# Substitutions in a minibinder against Staphylococcus chorismate mutase

The target was chorismate mutase from Staphylococcus.

Target sequence: MVTNDKINKYRERINLINLQILELLSSRGELAKKIGEEKRKLGLKVYDPKREEEIISQLLDQNRGPFDDEAIKDIFEEIFKASRDLQKK

Starting binder: MSELTPEQQRLKERVKALAEEALELARAKIEYAREHGDEDAEAKYRLMFDIVEQFHRMAMHEDDPEIGNAARQRIHRIFEYLLRLLQR

The two are predicted to dock like this:
């Protein structure tokens, strides 16, 4: 039976990419925490929708697939929500 | 002005040593896969090499001590995991 060998090899590469994604998200989260600290010192609100829209616009300009623009937007909106929760502490 | 504590410095050196070992093993695995025409293995090991190289830079070149130490703690565990995979 040859049915699963290629699938397993792709899954191994995806597993490595998942570690890369997780570390990048963790590093981004540490910066978000530092930003939250600075915002509290300055009396600024955590939620900055104009900044989030600018980030999404820049990402969509660079999007060449395979995810469509709506998928990319949805993914980053969840990242922004989690990041705002880190900043509120 | 701000310096790493002795513990933070030891972690930094440990992460550097793990990165160097992982890069060396991944390079050898890449070469072996290429010599034997194993395109899937070559792709996997090139990705591992790229990940180690990227994370090594992140761990060594962060100017903020708090952010840098946090990154090194996470990357240390990732490199230990990747080395186990490379040694199989």
């Amino acid at each position: 039976m040859v049915t699963n060998d290629k699938i397993n090899k792709y899954r191994e590469r995806i597993n490595l990419i998942n570690l890369q994604i997780l570390e990048l998200l963790s590093s981004r989260g540490e910066l978000a925490k530092k930003i939250g600290e600075e915002k509290r010192k300055l009396g600024l609100k955590v939620y900055d929708p104009k900044r989030e829209e600018e980030i999404i616009s820049q990402l969509l300009d660079q999007n060449r697939g395979p995810f469509d623009d709506e998928a990319i937007k949805d993914i980053f909106e969840e990242i922004f929500k989690a990041s705002r929760d880190l900043q509120k502490k | 002005m701000s310096e790493l504590t002795p513990e933070q410095q030891r972690l930094k050196e440990r992460v550097k040593a793990l990165a160097e070992e992982a890069l060396e093993l991944a390079r050898a695995k890449i070469e072996y896969a290429r010599e034997h025409g194993d395109e899937d293995a070559e792709a996997k090991y090139r990705l591992m090499f790229d990940i180690v190289e990227q994370f090594h830079r992140m761990a060594m070149h962060e100017d903020d001590p708090e952010i840098g130490n946090a990154a090194r703690q996470r990357i240390h565990r990732i490199f230990e995991y990747l080395l186990r995979l490379l040694q199989r």

All structures and changes in binding described here were computed, not measured.

## Round 1: p.Ala43Val/p.Arg74Ser/p.Ile75Val

In silico, this variant's affinity declined relative to the starting design, which remained the current lead. No reliable pose emerged. Originally, Ala43 in binder helix 2 had grazed target Arg13, while in helix 3 Ile75 had packed against target Glu23 and Arg74 had formed salt bridges with Glu23 and Glu30. Removing that positive charge may have contributed.

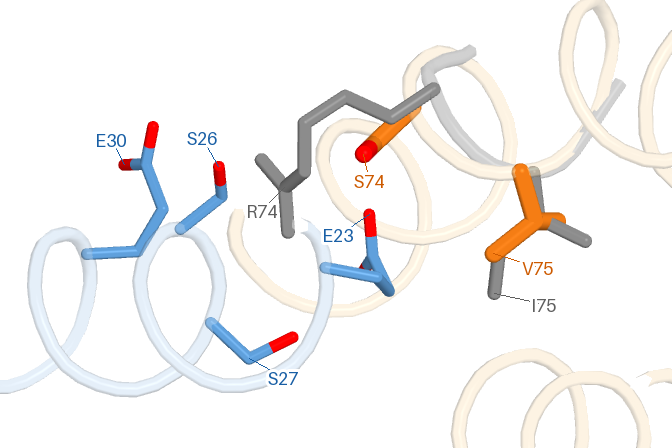
Substitutions p.Arg74Ser/p.Ile75Val overlaid on the earlier pose near target Glu23, Ser26, Ser27 and Glu30, with old side chains gray, new ones orange and target residues blue. In every panel, a dashed line is a polar contact in that particular model; only those that persist from model to model count as bonds in the text.

## Round 2: p.Ala71Gln

This substitution appeared beneficial to predicted binding and gave the new lead. In helix 3, alanine had scarcely reached target Glu23, whereas glutamine hydrogen-bonded to target Ser27. An amide probably suited this polar patch better than a methyl group.

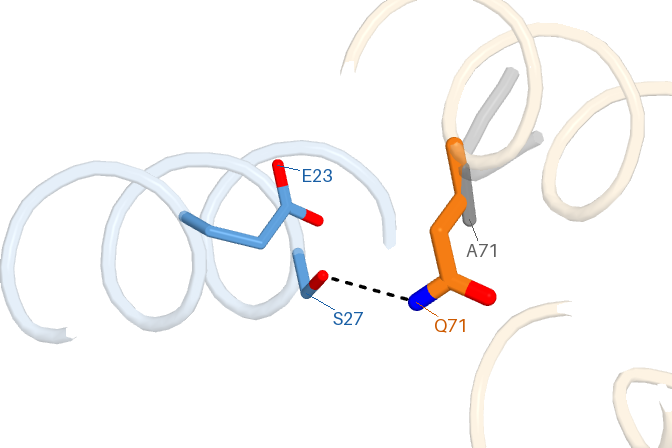
Substitution p.Ala71Gln with target Glu23 and Ser27.

## Round 3: p.His36Gln/p.Asp63Pro/p.Ile67Val

This combination was predicted to be highly beneficial for binding the target, and all three substitutions were carried forward. Binder positions 36 (helix 1) and 63 (a loop) made no lasting target contact before or after. In helix 3, Val67 kept isoleucine's packing against target Glu30 and Lys34 and added Leu31. Proline may have stiffened the loop, but no substitution could be credited individually.

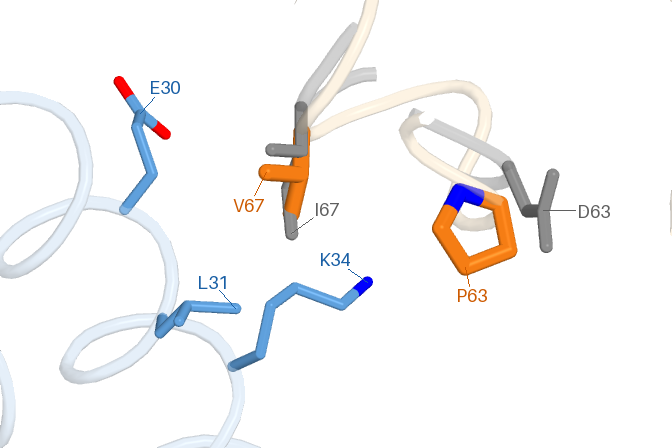
Substitutions p.Ile67Val/p.Asp63Pro with target Glu30, Leu31 and Lys34.

## Round 4: p.Met1Ser/p.Arg57Gln/p.His76Glu/p.Ile78Leu

Per the model, this set probably enhanced recognition of the target, and it became the current lead. Only binder position 78, in helix 3, touched the target steadily: isoleucine had packed against Glu23, whereas leucine met Leu19, a more natural hydrophobic partner. Elsewhere, binder Gln71 and Arg74 gained hydrogen bonds to target Glu23 and Ser27, respectively, and binder Phe55 replaced Met58 against target Leu24. The individual contributions remained unresolved.

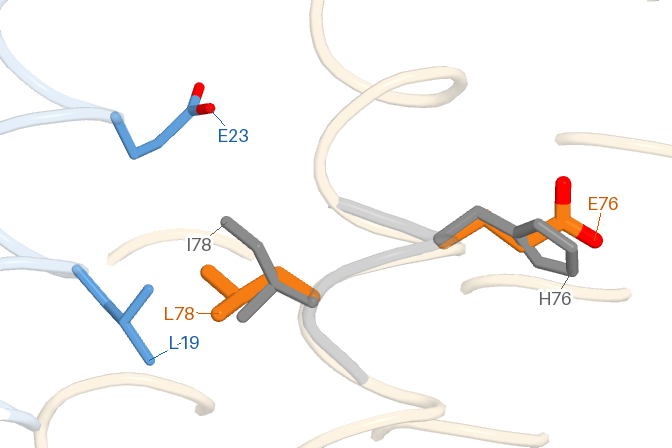
Substitutions p.Ile78Leu/p.His76Glu with target Leu19 and Glu23.

## Round 5: p.Gln71Met

In silico, this variant's affinity fell below that of the current lead, so glutamine stayed. Methionine merely packed against target Glu23, where glutamine had hydrogen-bonded to both Glu23 and Ser27. The two side chains are similar in length, suggesting that polarity mattered here.

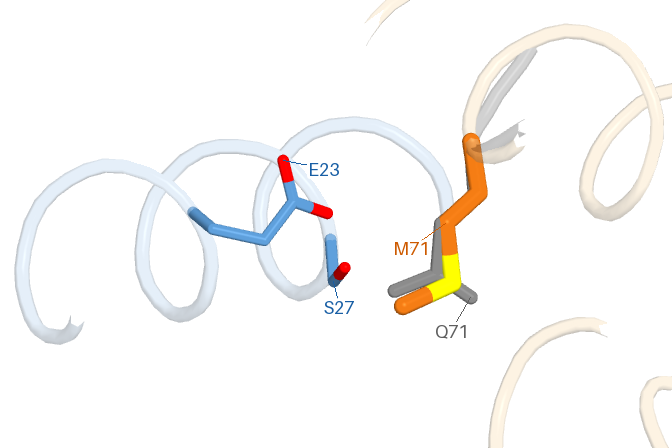
Substitution p.Gln71Met with target Glu23 and Ser27.

## Round 6: p.Leu47Ala

This substitution appeared severely detrimental to predicted binding and was discarded. From helix 2, leucine had packed against target Arg13, Leu16 and Ile17; alanine only brushed Leu16. Binder Lys44 also lost its salt bridge to target Glu12. Truncation probably left a hydrophobic patch uncovered, and a new salt bridge from binder Asp40 to target Lys9 did not compensate.

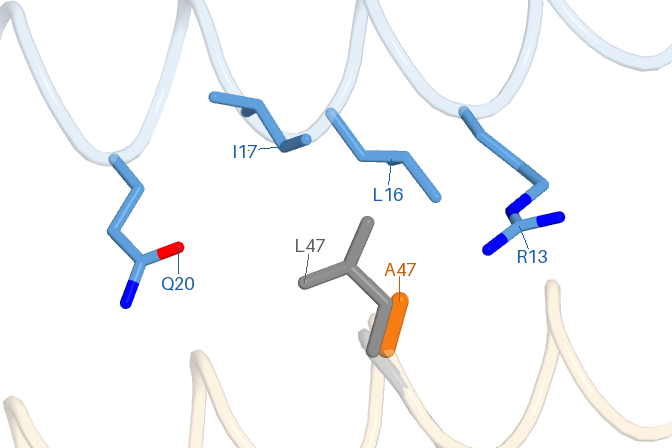
Substitution p.Leu47Ala with target Arg13, Leu16, Ile17 and Gln20.

## Round 7: p.Phe55Met/p.Gln57Arg/p.Val67Ile

Relative to the current lead, this combination was likely very detrimental to binding in the model, and it was dropped. In helix 2, Phe55 had covered target Gln20, Glu23 and Leu24, but methionine reached only Glu23. Binder Arg57 made no steady contact, while Ile67 kept valine's contacts and added target Glu30. Losing the broad aromatic ring was a plausible, unproven cause.

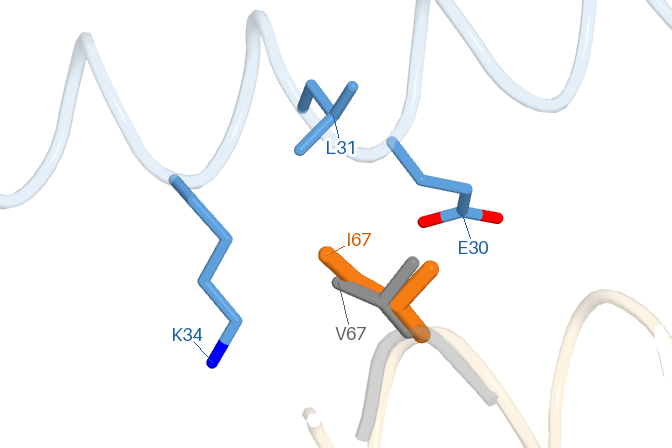
Substitution p.Val67Ile with target Glu30, Leu31 and Lys34.

## Round 8: p.Leu47Tyr/p.Phe55Asn/p.Ala70Asp/p.Arg74Gln

Per the model, this set probably impaired recognition severely, and the lead was unchanged. The binder could not be placed with confidence. Two nonpolar packing residues in helix 2 had been replaced, while helix 3 lost the charge of Arg74 and acquired an aspartate where Ala70 had touched target Glu30. Poorer packing and charge repulsion were both possible.

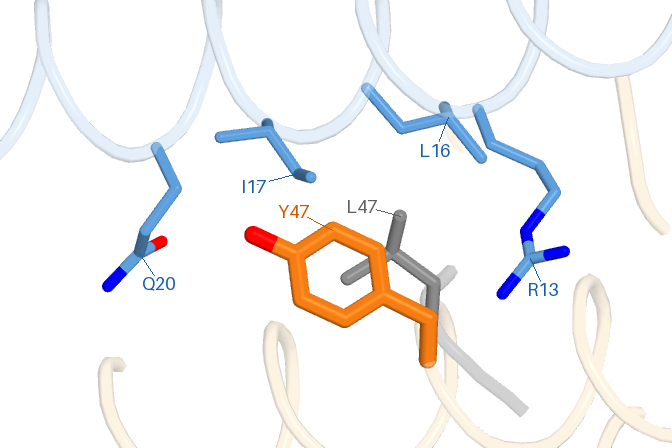
Substitution p.Leu47Tyr with target Arg13, Leu16, Ile17 and Gln20.

## Round 9: p.Met48Phe/p.Val67Gln/p.Gln71Leu/p.Arg74Asn

In silico, this variant's affinity dropped far below that of the current lead, which was retained. Without a dependable pose, only the former contacts offered clues. Binder Met48 had packed against target Leu16, and Val67 against Leu31 and Lys34. Leucine and asparagine probably could not reproduce the polar network that binder Gln71 and Arg74 had formed with target Glu23, Ser27 and Glu30.

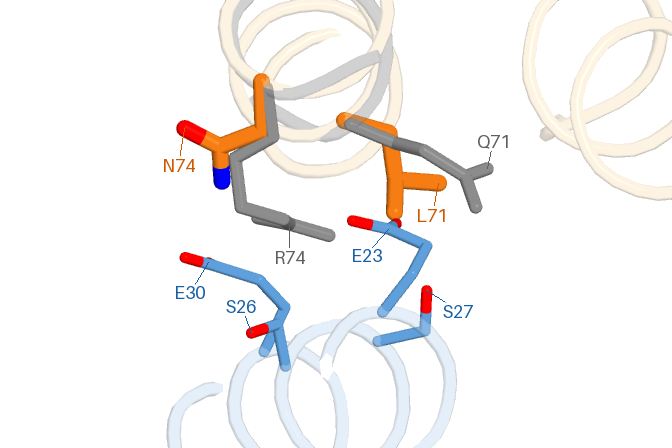
Substitutions p.Arg74Asn/p.Gln71Leu overlaid on the earlier pose near target Glu23, Ser26, Ser27 and Glu30.

## Round 10: p.Ile51Thr/p.Gln54Thr/p.Asp64Tyr

These substitutions appeared strongly detrimental to predicted binding and were not kept. In helix 2, Thr51 gained a hydrogen bond to target Gln20 but lost isoleucine's packing against Leu16, while the shorter Thr54 lost glutamine's hydrogen bond to Gln20. In the loop, Tyr64 exchanged a salt bridge with target Lys34 for a glancing contact with Leu31. The new bond apparently could not offset these losses.

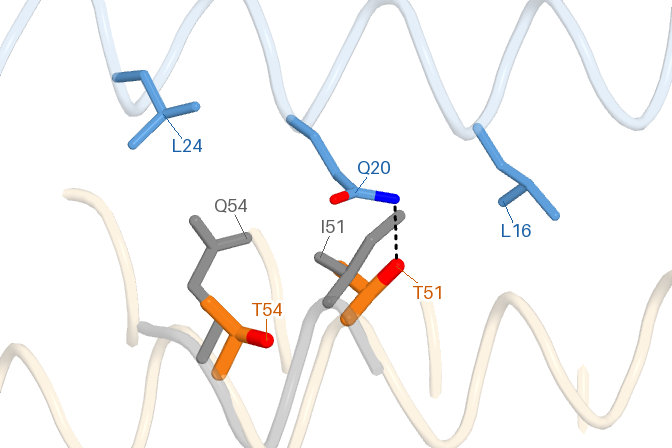
Substitutions p.Ile51Thr/p.Gln54Thr with target Leu16, Gln20 and Leu24.

## Round 11: p.Phe55Tyr/p.Glu66Asp/p.Tyr81Leu

This combination was predicted to be much worse for binding than the current lead and was set aside. Its pose was uncertain. It added a hydroxyl to the binder ring beside target Leu24, shortened a salt-bridge partner of target Lys34, and removed the helix 3 ring that had rested on target Leu19. Any of these conservative changes might have disturbed the fit.

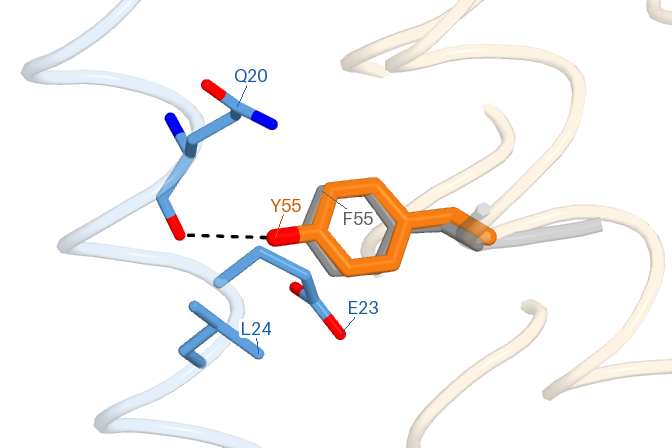
Substitution p.Phe55Tyr with target Gln20, Glu23 and Leu24.

## Round 12: p.Gln71Asn

Per the model, this substitution probably left recognition intact, and the lead kept glutamine. Asparagine packed against target Ser27 without either of glutamine's hydrogen bonds, while binder Met58, Arg74 and Leu78 gained packing contacts. Those bonds were therefore apparently dispensable, although both amides fared better than methionine.

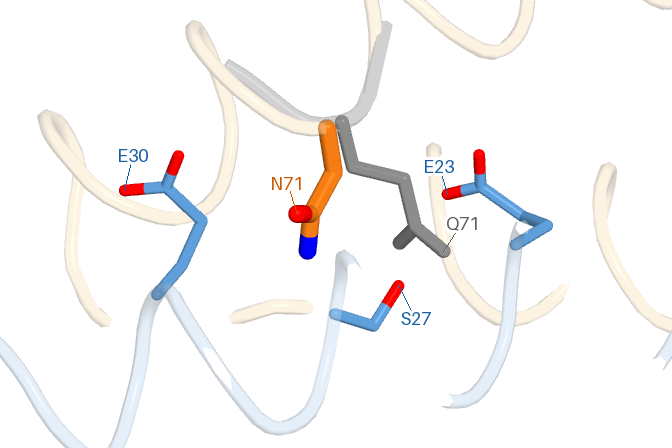
Substitution p.Gln71Asn with target Glu23, Ser27 and Glu30.

## Round 13: p.Ala70Leu

In silico, this variant's affinity declined relative to the current lead, so alanine remained. Both side chains packed against target Glu30 from helix 3, and the contacts did not explain the decline. Extra hydrophobic bulk may have been unfavorable beside a carboxylate.

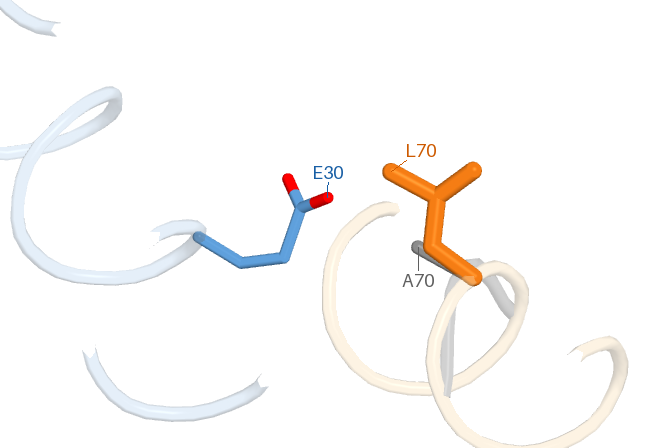
Substitution p.Ala70Leu with target Glu30.

## Round 14: p.Val67Leu

This substitution appeared inconsequential for predicted binding, and valine was retained. Leucine preserved the packing against target Leu31 and Lys34 and also reached Glu30. The site seemed to accept either aliphatic side chain, with no benefit from the added contact.

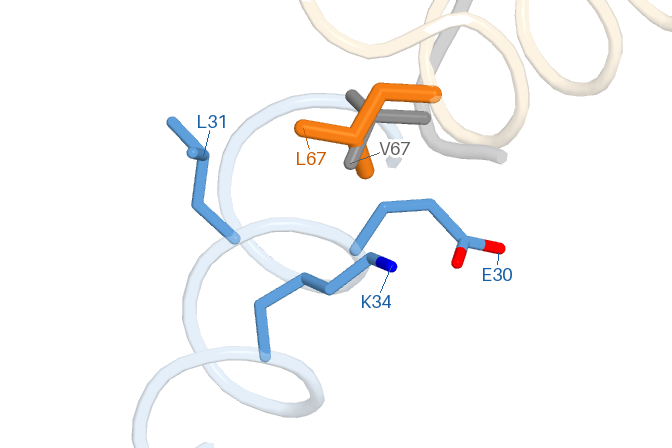
Substitution p.Val67Leu with target Glu30, Leu31 and Lys34.

## Round 15: p.Lys44Gln/p.Asp64Glu/p.Glu66Gln/p.Ile75Arg

This set was expected to be highly detrimental to binding relative to the current lead and was rejected. Binder Gln44 lost lysine's salt bridge to target Glu12, positions 64 and 66 lost theirs to target Lys34, and Asp40 lost its bridge to target Lys6. Binder Arg75 gained a salt bridge to target Glu23 and a hydrogen bond to Ser27, but weakened charge pairing at both ends of the interface probably outweighed these.

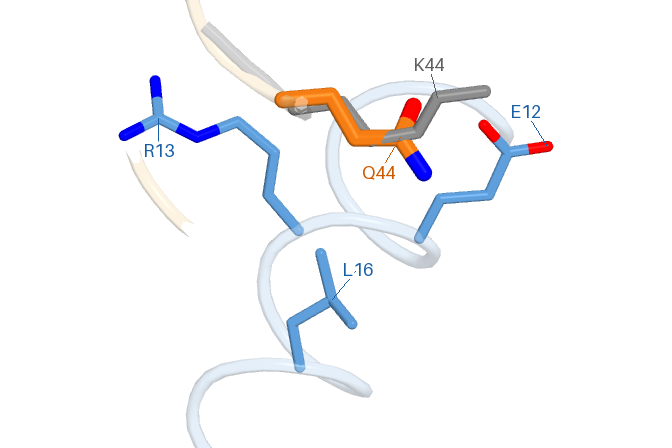
Substitution p.Lys44Gln with target Glu12, Arg13 and Leu16.

## Round 16: p.Phe55Tyr/p.Val67Arg/p.Arg74Met

Per the model, this combination probably impaired recognition greatly, leaving the lead in place. No trustworthy pose was obtained. Besides altering the ring at binder position 55, it put a positive charge where Val67 had touched target Lys34 and removed the one paired with target Glu23 and Glu30. Both charge changes were plausible liabilities.

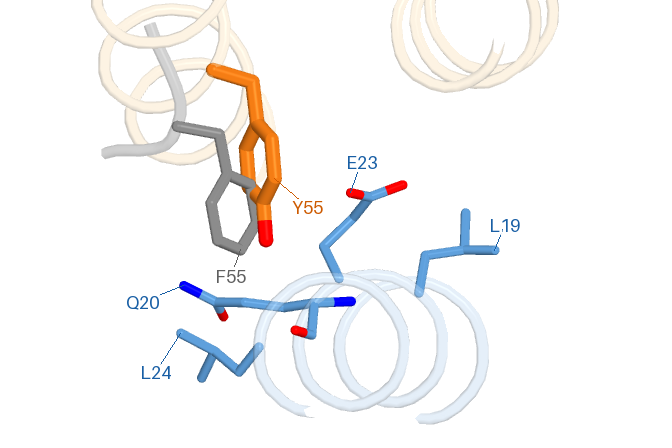
Substitution p.Phe55Tyr with target Leu19, Gln20, Glu23 and Leu24.

## Round 17: p.Ile51Val/p.Gln54Arg/p.Leu78Asn

In silico, this variant's affinity declined sharply relative to the current lead, and it was discarded. Its placement was again uncertain. Binder Ile51 and Leu78 had covered target Leu16 and Leu19, respectively, and Gln54 had hydrogen-bonded to target Gln20. Smaller or more polar replacements may have covered those leucines poorly.

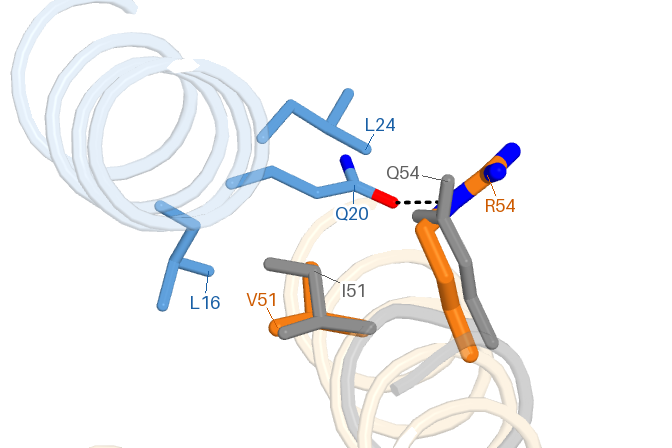
Substitutions p.Ile51Val/p.Gln54Arg with target Leu16, Gln20 and Leu24.

## The final design and the target's preferences

The best design came from round 4, carried the substitutions of rounds 2, 3 and 4, and was predicted to bind far better than the starting binder.

Final binder: SSELTPEQQRLKERVKALAEEALELARAKIEYAREQGDEDAEAKYRLMFDIVEQFHQMAMHEPDPEVGNAQRQRIERLFEYLLRLLQR

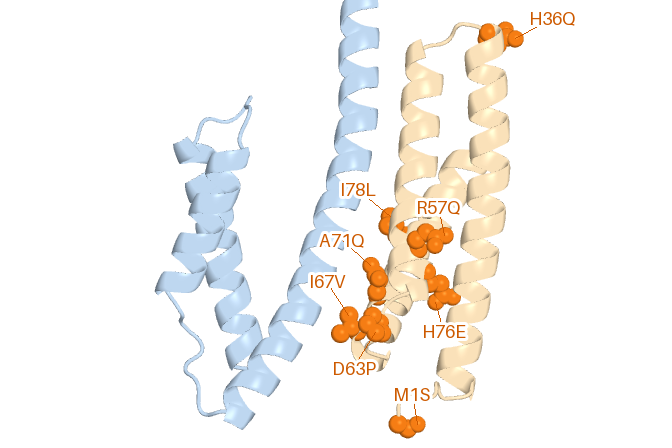
The final complex, with the target pale blue, the binder pale orange and side chains differing from the start as orange spheres.

The predictions favored hydrophobic side chains along the target's helical face: binder Leu47, Met48 and Ile51 over target Leu16, Phe55 against Leu24, Leu78 and Tyr81 against Leu19, and valine or leucine at position 67 against Leu31. Leu47 had the clearest individual support.

For the polar patch of target Glu23, Ser27 and Glu30, they favored an amide at binder position 71, a small alanine at 70 and, judging only from combined substitutions, arginine at 74. Similarly indirect evidence supported binder Gln54 beside target Gln20, Lys44 opposite Glu12, and Asp64 and Glu66 opposite Lys34.

The predictions argued against truncating Leu47, placing methionine at 71 or leucine at 70, and combining changes that removed hydrophobic packing or complementary charges.